Target, the clostridial UPF0102 protein EubceDRAFT1_0447: MNKRKIGTDYEEQAARYLEEQGLRLLSRNYRCRIGEIDLVAFEPATKTVAFVEVKYRTDAEAGLPEEAVTEGKQRTICRVADHYRMRKHLGDDYSFRFDVIAIQGQSLRYYKNAFDYI

Starting design, a 68-residue minibinder: RRVRIEIHVRGKFSRREVRRMLREQLRRVYRIERRGRSPLEGAFRILRARGRLNPDGSATITFDLEVQ

Modelled complex:
């Protein structure tokens, strides 16, 4: 490896932020043949598993909506989430949601329930 | 150094529910502040905290923090 930093550092920041929010990290960089999910976390208070996309912007990406995850990426995340749920035998007693964390400069935006299952 | 945290919650909320969300988030942040450091941000101070009920019914909670 020696991909020094960018994605890894911001995914770690997002993971730590989720823990401060009371979630427990279940997986980082969950991958299957279909694609990947950056973070999977569990919210004990609501019995909810959150599938989290982490976005990072360093430079003059001003004006672009940080919460926007393309419909294609949303579909990929949903299919990988299906794989995760089947692999881990997570049934109807769990709720599921899709979140986005966007980090830009000295700002962090957490979009809870950012998009629906599709 | 200043840091902004925004929490955006999709849904249909009342003003009362947004106030509760803000109180819950303040409680979490004060718990972290009393420990002296956030695992994410280090030692910090709350400069401003706001809760907003958006026109579409969703909620936004915003913190402006000063980090050592």
């Amino acid at each position: 490896m020696n991909k020094r930093k960018i994605g890894t550092d911001y995914e770690e920041q997002a993971a730590r932020y989720l823990e401060e929010q009371g979630l427990r990290l279940l997986s980082r960089n969950y991958r299957c043949r279909i694609g990947e999910i950056d973070l999977v976390a569990f919210e004990p208070a609501t019995k909810t598993v959150a599938f989290v996309e982490v976005k990072y912007r360093t430079d003059a990406e001003a004006g672009l909506p940080e919460e926007a995850v393309t419909e294609g990426k949303q579909r990929t995340i949903c299919r990988v989430a299906d794989h995760y749920r089947m692999r881990k035998h997570l049934g109807d007693d769990y709720s599921f949601r899709f979140d986005v964390i966007a980090i830009q400069g000295q700002s962090l935006r957490y979009y809870k329930n950012a998009f629906d299952y599709i | 150094r200043r840091v902004r945290i925004e929490i955006h919650v999709r849904g249909k909320f009342s003003r009362r529910e947004v106030r509760r969300m803000l109180r819950e988030q303040l409680r979490r942040v004060y718990r972290i502040e009393r420990r002296g450091r956030s695992p994410l941000e280090g030692a910090f101070r709350i400069l401003r905290a706001r809760g907003r009920l958006n026109p579409d019914g969703s909620a936004t909670i915003t913190f402006d923090l000063e980090v050592q």

The site centred on an exposed strand edge of the target, S107 to K112, with Q106 at one end and the N113 to D116 loop at the other. The binder's first strand paired with this edge through backbone hydrogen bonds from R4, E6 and H8, continued by R10 in the following loop. Alongside, the binder's first helix and a loop around position 40 met a target helix bearing R16, Y17, E20 and Q21.

All structures and binding effects described here were predicted by computation, not measured. Each mutant was made from the best design so far and compared with it, and replacements always refer to the binder.

H8D ranked far lower. Binder H8 had hydrogen-bonded through its backbone to target Y110 and K112, while lying against Y111. Aspartate could in principle keep those backbone bonds, but it favors strands poorly and has no ring to set against a tyrosine. Either might explain the result, although the mutant could not be placed reliably on the target.

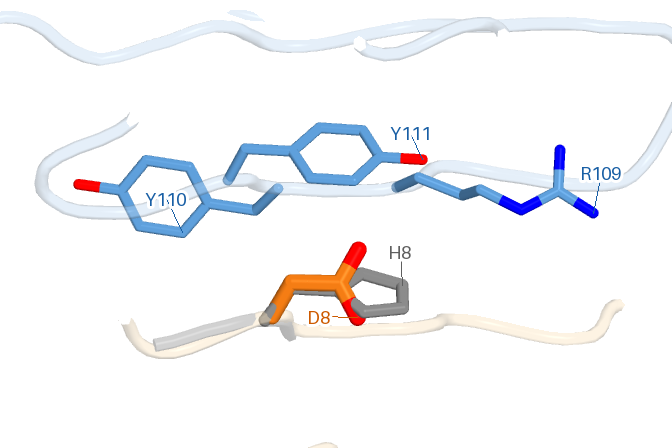
H8D beside target R109, Y110 and Y111, with the old side chain gray, the new one orange and target residues blue. These views use one predicted model apiece and draw its polar contacts as dashes; some don't hold up in repeat predictions, and the text doesn't count them.

With R2Y+R10N+R28Q, the modelled interface deteriorated sharply, leaving no dependable pose. Binder R2 had only grazed target Q106, and R28, in the first helix, had leaned on target Q21 and bonded to its backbone. R10 had the most to lose: a backbone bond to target K112, hydrogen bonds and packing with N113, and a salt bridge with D116. This mutant alone could not separate the three effects.

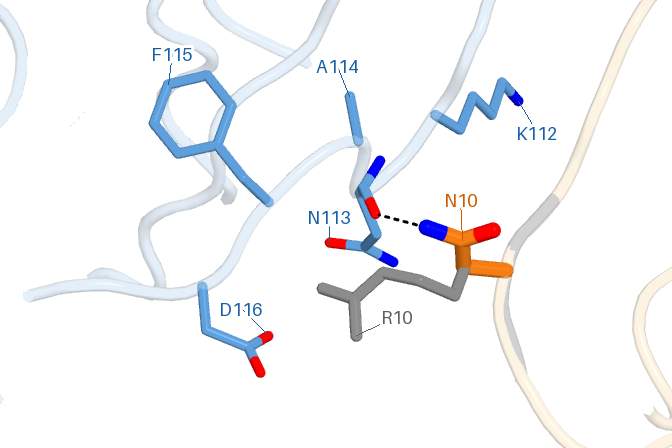
R10N next to the target stretch from K112 to D116.

R2K+I5L+R10E also ranked far lower, with no trustworthy placement. Lysine preserved the charge at position 2. Leucine kept position 5 hydrophobic but changed the shape that had fitted against target Y17 and L108. Glutamate at position 10 would put a negative charge near target D116, making repulsion a plausible contributor, though not an isolated one.

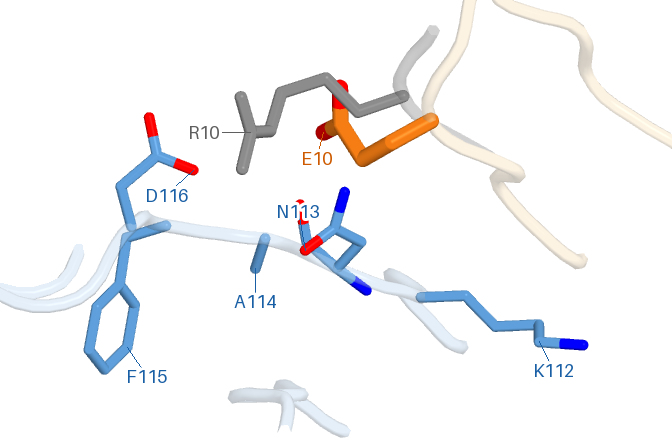
R10E with target K112, N113 and D116 among its neighbours.

R2Q left the ranking essentially unchanged and was not kept. Glutamine, like arginine, merely brushed target Q106, which suggested that the charge at this end of the binder strand mattered little.

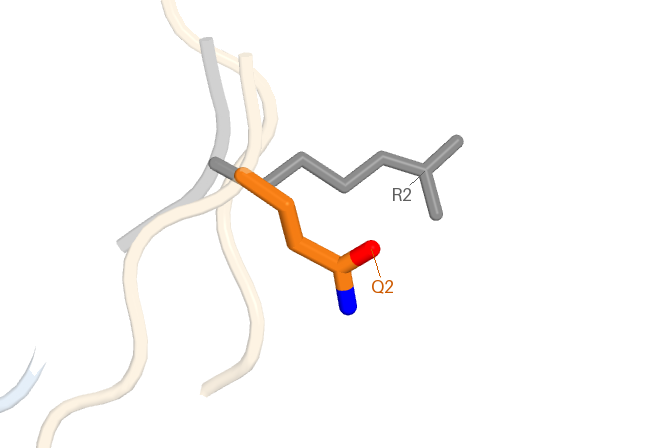
R2Q, with no target residue near enough to be drawn.

R10N on its own made the modelled interface deteriorate severely, and no reliable pose emerged. Asparagine can form hydrogen bonds, but it is short and neutral, so it could not reproduce arginine's salt bridge to target D116 and probably reached N113 less well. This replacement was enough to cause a drop like that of R2Y+R10N+R28Q, though that did not show the other two to be harmless.

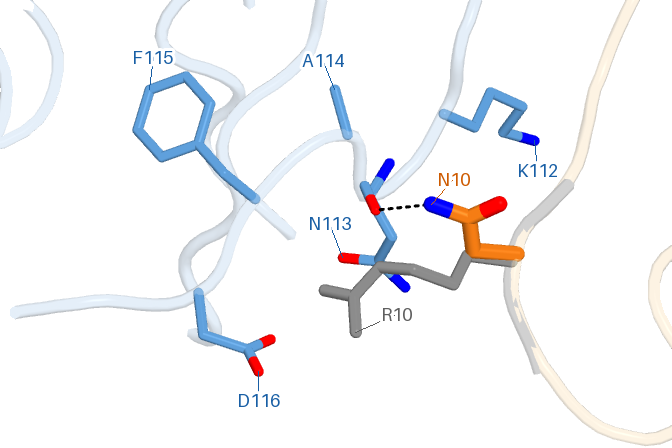
R10N alone, facing target K112, N113, A114, F115 and D116.

S38V ranked about level with the starting design, so serine stayed. This binder loop residue had hydrogen-bonded to target E20, whereas valine only skimmed E20 and R16. The bond appeared dispensable, perhaps because water competes well for exposed polar groups.

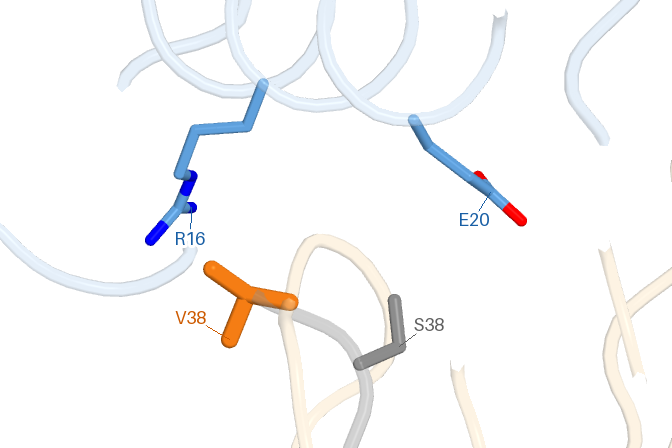
S38V near target R16 and E20.

R28S ranked lower. Arginine had reached from the binder helix to rest on target Q21 and bond to its backbone. Serine bonded to the backbone of target E20 instead and lost the packing. The substitute hydrogen bond apparently did not make up for the surface that a longer side chain had covered.

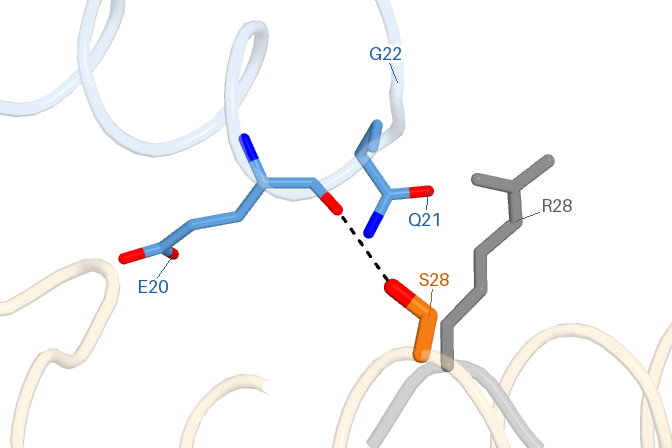
R28S opposite target E20, Q21 and G22.

The modelled interface improved with P39K+L40N, which became the best design so far. Binder P39 had rested on target R16 and E20, while L40 had touched Y17 and E20 and made a backbone hydrogen bond to E20. Neither new residue held a consistent target contact in this mutant, so the contacts did not explain the gain. Removing proline may have let the loop relax, but neither replacement was tried alone.

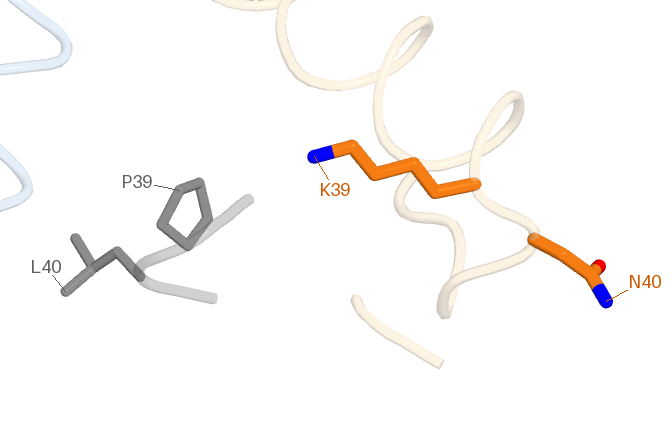
P39K+L40N, with no target residue within drawing range.

L22F+R28L+R31E ranked higher, and all three helix replacements were carried forward. Positions 22 and 31 had no persistent contact with the target before or after. Leucine at 28 gave up the hydrogen bond to the backbone of target Q21 but still lay against that residue. Together with R28S, this suggested that packing mattered more there than hydrogen bonding, although the gain could also have come from changes within the binder helix.

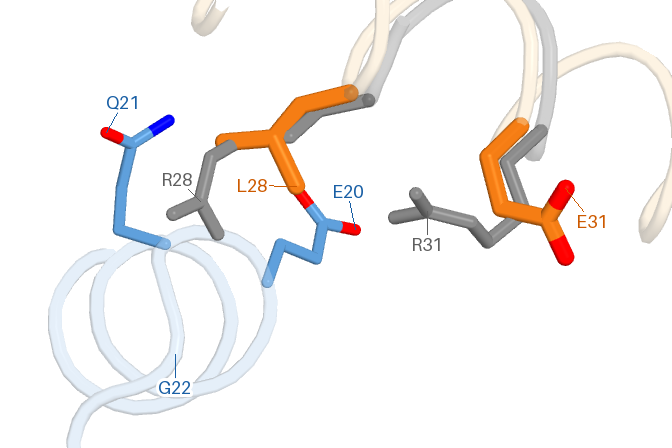
R28L and R31E shown with target E20, Q21 and G22.

I5G ranked far lower, and the binder adopted a different pose. In the best design so far, I5 sat against target Y17, whereas glycine made only glancing contact with Y110 and Y111. Swapping a branched, strand-favoring hydrophobic residue for glycine probably both emptied the space beside the target helix and loosened the pairing strand.

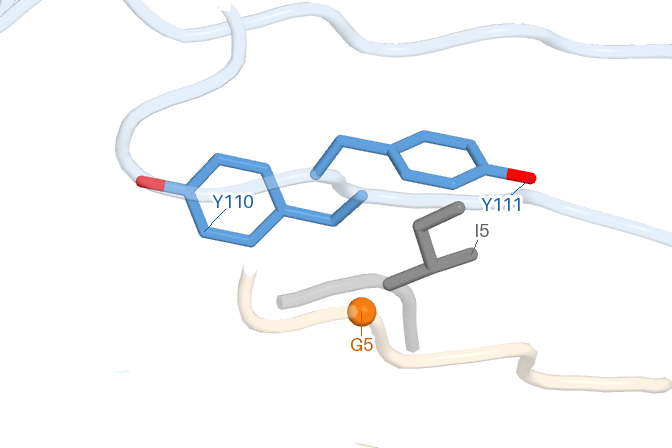
I5G with target Y110 and Y111.

E6W+I7V+H8E caused a large deterioration in the modelled interface, with no convincing pose. Binder E6 had paired with the backbone of target L108 and Y110 and lain against R109. I7 had lightly touched target Y17, Y110 and K112, and H8 had paired with the strand while resting on Y111. The mutant removed an acid beside an arginine and introduced one beside a tyrosine. The latter echoed H8D, but no single replacement could be blamed.

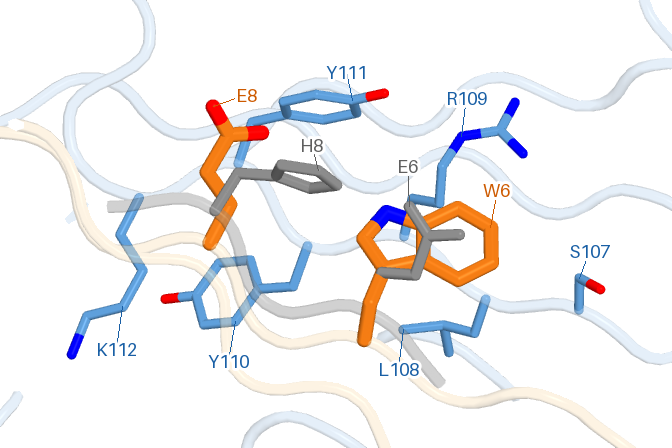
E6W and H8E along the target strand from S107 to K112.

R1N+E6Y fell far down the ranking and could not be positioned with confidence. Binder R1 had hydrogen-bonded to target Q106, and E6 had offered a negative charge beside target R109. Both mutants with an aromatic residue at position 6 thus fared badly, consistent with a preference for glutamate, though each carried other replacements.

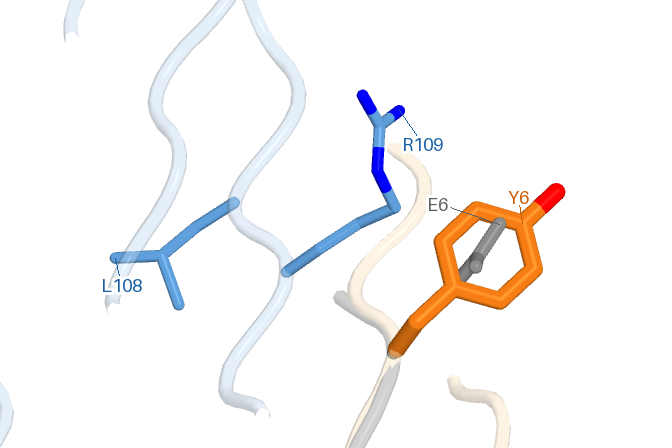
E6Y beside target L108 and R109.

E41L improved the modelled interface greatly and was kept. Glutamate in this binder loop had made no lasting target contact, whereas leucine settled against target Q106. Other contacts shifted too: binder R4 exchanged its backbone bond to target Q106 for one to S107, I5 regained packing against target L108, and S38 bonded to target E20 again. A nonpolar side chain can cover part of a glutamine without burying a charge, and it may have helped seat the loop and strand together.

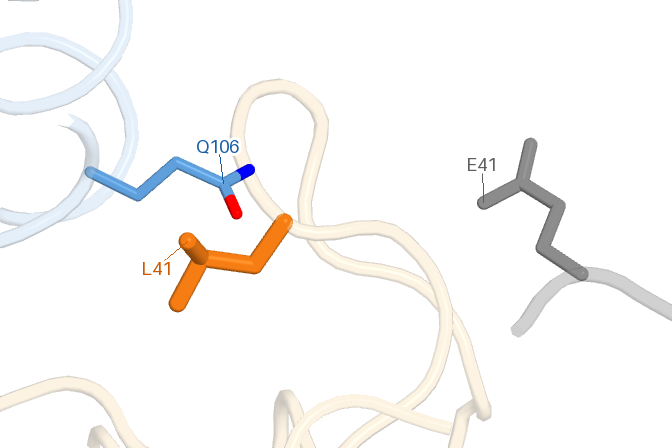
E41L next to target Q106.

V3R+R4E+R10P ranked far lower and bound in another pose in the model. Binder V3 had touched target Q106, R4 had made backbone bonds to S107 and L108, and R10 had engaged K112 through D116. Now R3 bonded to the backbone of target N113 and A114, E4 had no stable partner, and P10 lay on Y17 and L108. Proline lacks both arginine's charge and a backbone NH, so it plausibly contributed to the rearrangement.

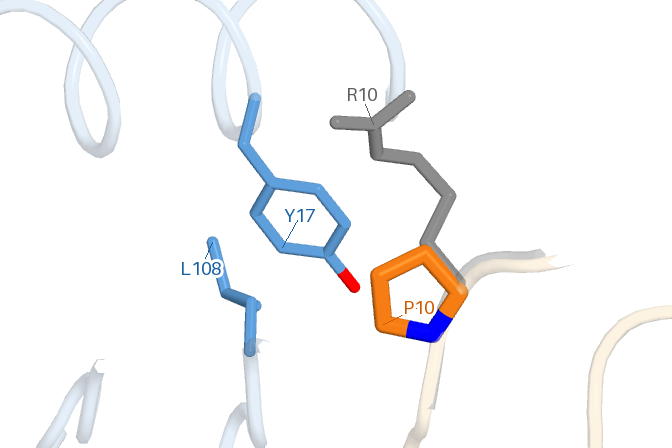
R10P with target Y17 and L108.

N40Y made no appreciable difference to the ranking, and asparagine was retained. By this stage, binder N40 rested against target Q13 and R16 and bonded to the Q13 backbone. Tyrosine spread across target Q13, Y17, Q106 and L108, bonding to the Q106 backbone instead. The broader contact brought no predicted benefit, perhaps because one set of interactions simply replaced another.

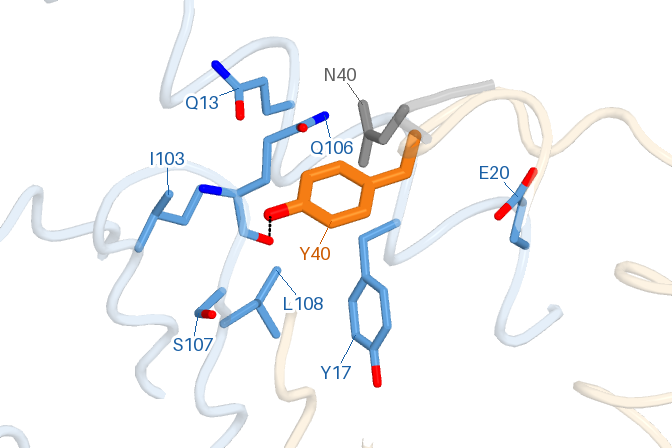
N40Y among target residues including Q13, Y17, Q106 and L108.

Under I5E+I32K, the modelled interface deteriorated heavily and the pose changed. Binder I5 had nestled against target Y17 and L108, but glutamate formed a salt bridge with R109 and bonded to and leaned on Y111. Lysine at helix position 32 lost isoleucine's contact with target E20. The cost of burying a charge in the hydrophobic patch may have driven the move, though I5E was not tested alone.

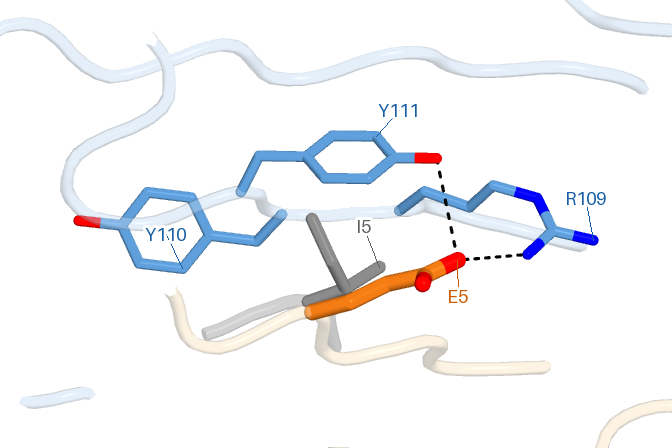
I5E beside target R109, Y110 and Y111.

I5V+E6D+S38D ranked far lower, again in an altered pose. Valine met target Y111 rather than Y17 and L108. Aspartate at 6 kept the backbone bond to target Y110 but lost the one to L108, along with the packing and salt bridge to R109. Position 38 left target E20 for faint contact with P65 and E66. The shorter strand side chains may have lacked reach, and D38 may have been repelled by target E20.

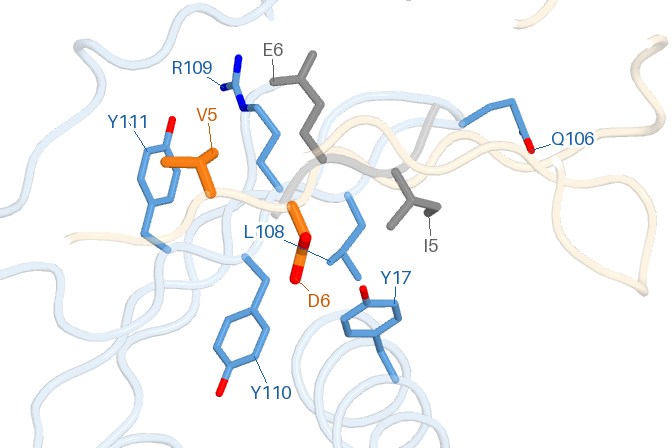
I5V and E6D with target Y17, Q106 and L108 to Y111.

V9E+R10H+I32H brought a steep deterioration of the modelled interface and displaced the binder. V9 had lain against target K112, whereas glutamate touched and bonded to S107. Histidine at 10 paired with target Q106, at the opposite end of the strand from arginine's partners. Position 32 moved from target E20 to the fringe of L64, P65 and E66. Loss of R10 was a likely cause, given R10N, but the other two may have contributed.

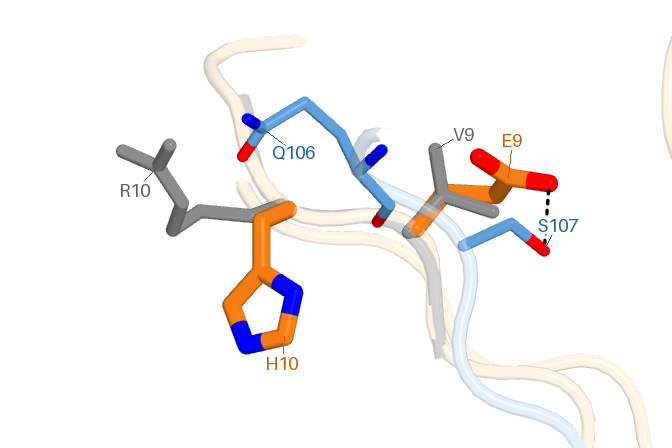
V9E and R10H near target Q106 and S107.

The best design overall carried L22F+R28L+R31E+P39K+L40N+E41L. It ranked far higher than the starting design, and its interface was predicted with confidence.

Final sequence: RRVRIEIHVRGKFSRREVRRMFREQLRLVYEIERRGRSKNLGAFRILRARGRLNPDGSATITFDLEVQ

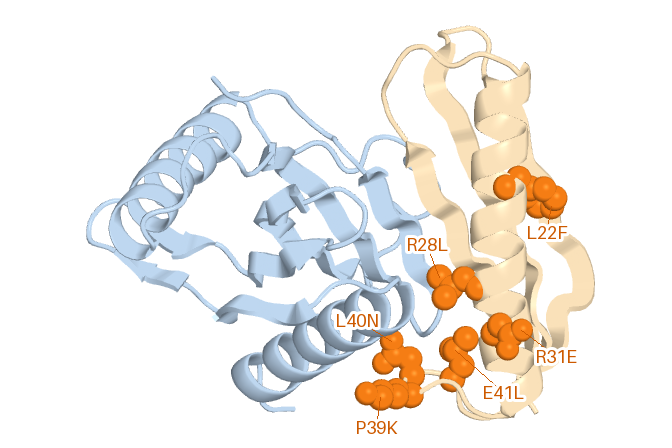
The final complex, with the target pale blue, the binder pale orange and side chains that differ from the start as orange spheres.

For this target, the predictions favored a binder strand paired along the S107 to K112 edge and followed by arginine at position 10, long and positive enough to engage target N113 and D116. Within the strand, they favored isoleucine at 5 against target Y17 and L108, and histidine at 8 against Y111. Glutamate at 6 beside target R109 also appeared preferred, although that evidence came only from combined replacements.

Around the strand, the clearest predicted gain came from leucine at binder position 41 against target Q106. Position 28 appeared to need enough side chain to cover target Q21, while positions 2, 38 and 40 tolerated the single replacements tried. The predictions argued against replacing R10, putting glycine at 5 or aspartate at 8 and, less certainly, placing a charge at 5 or an aromatic residue at 6.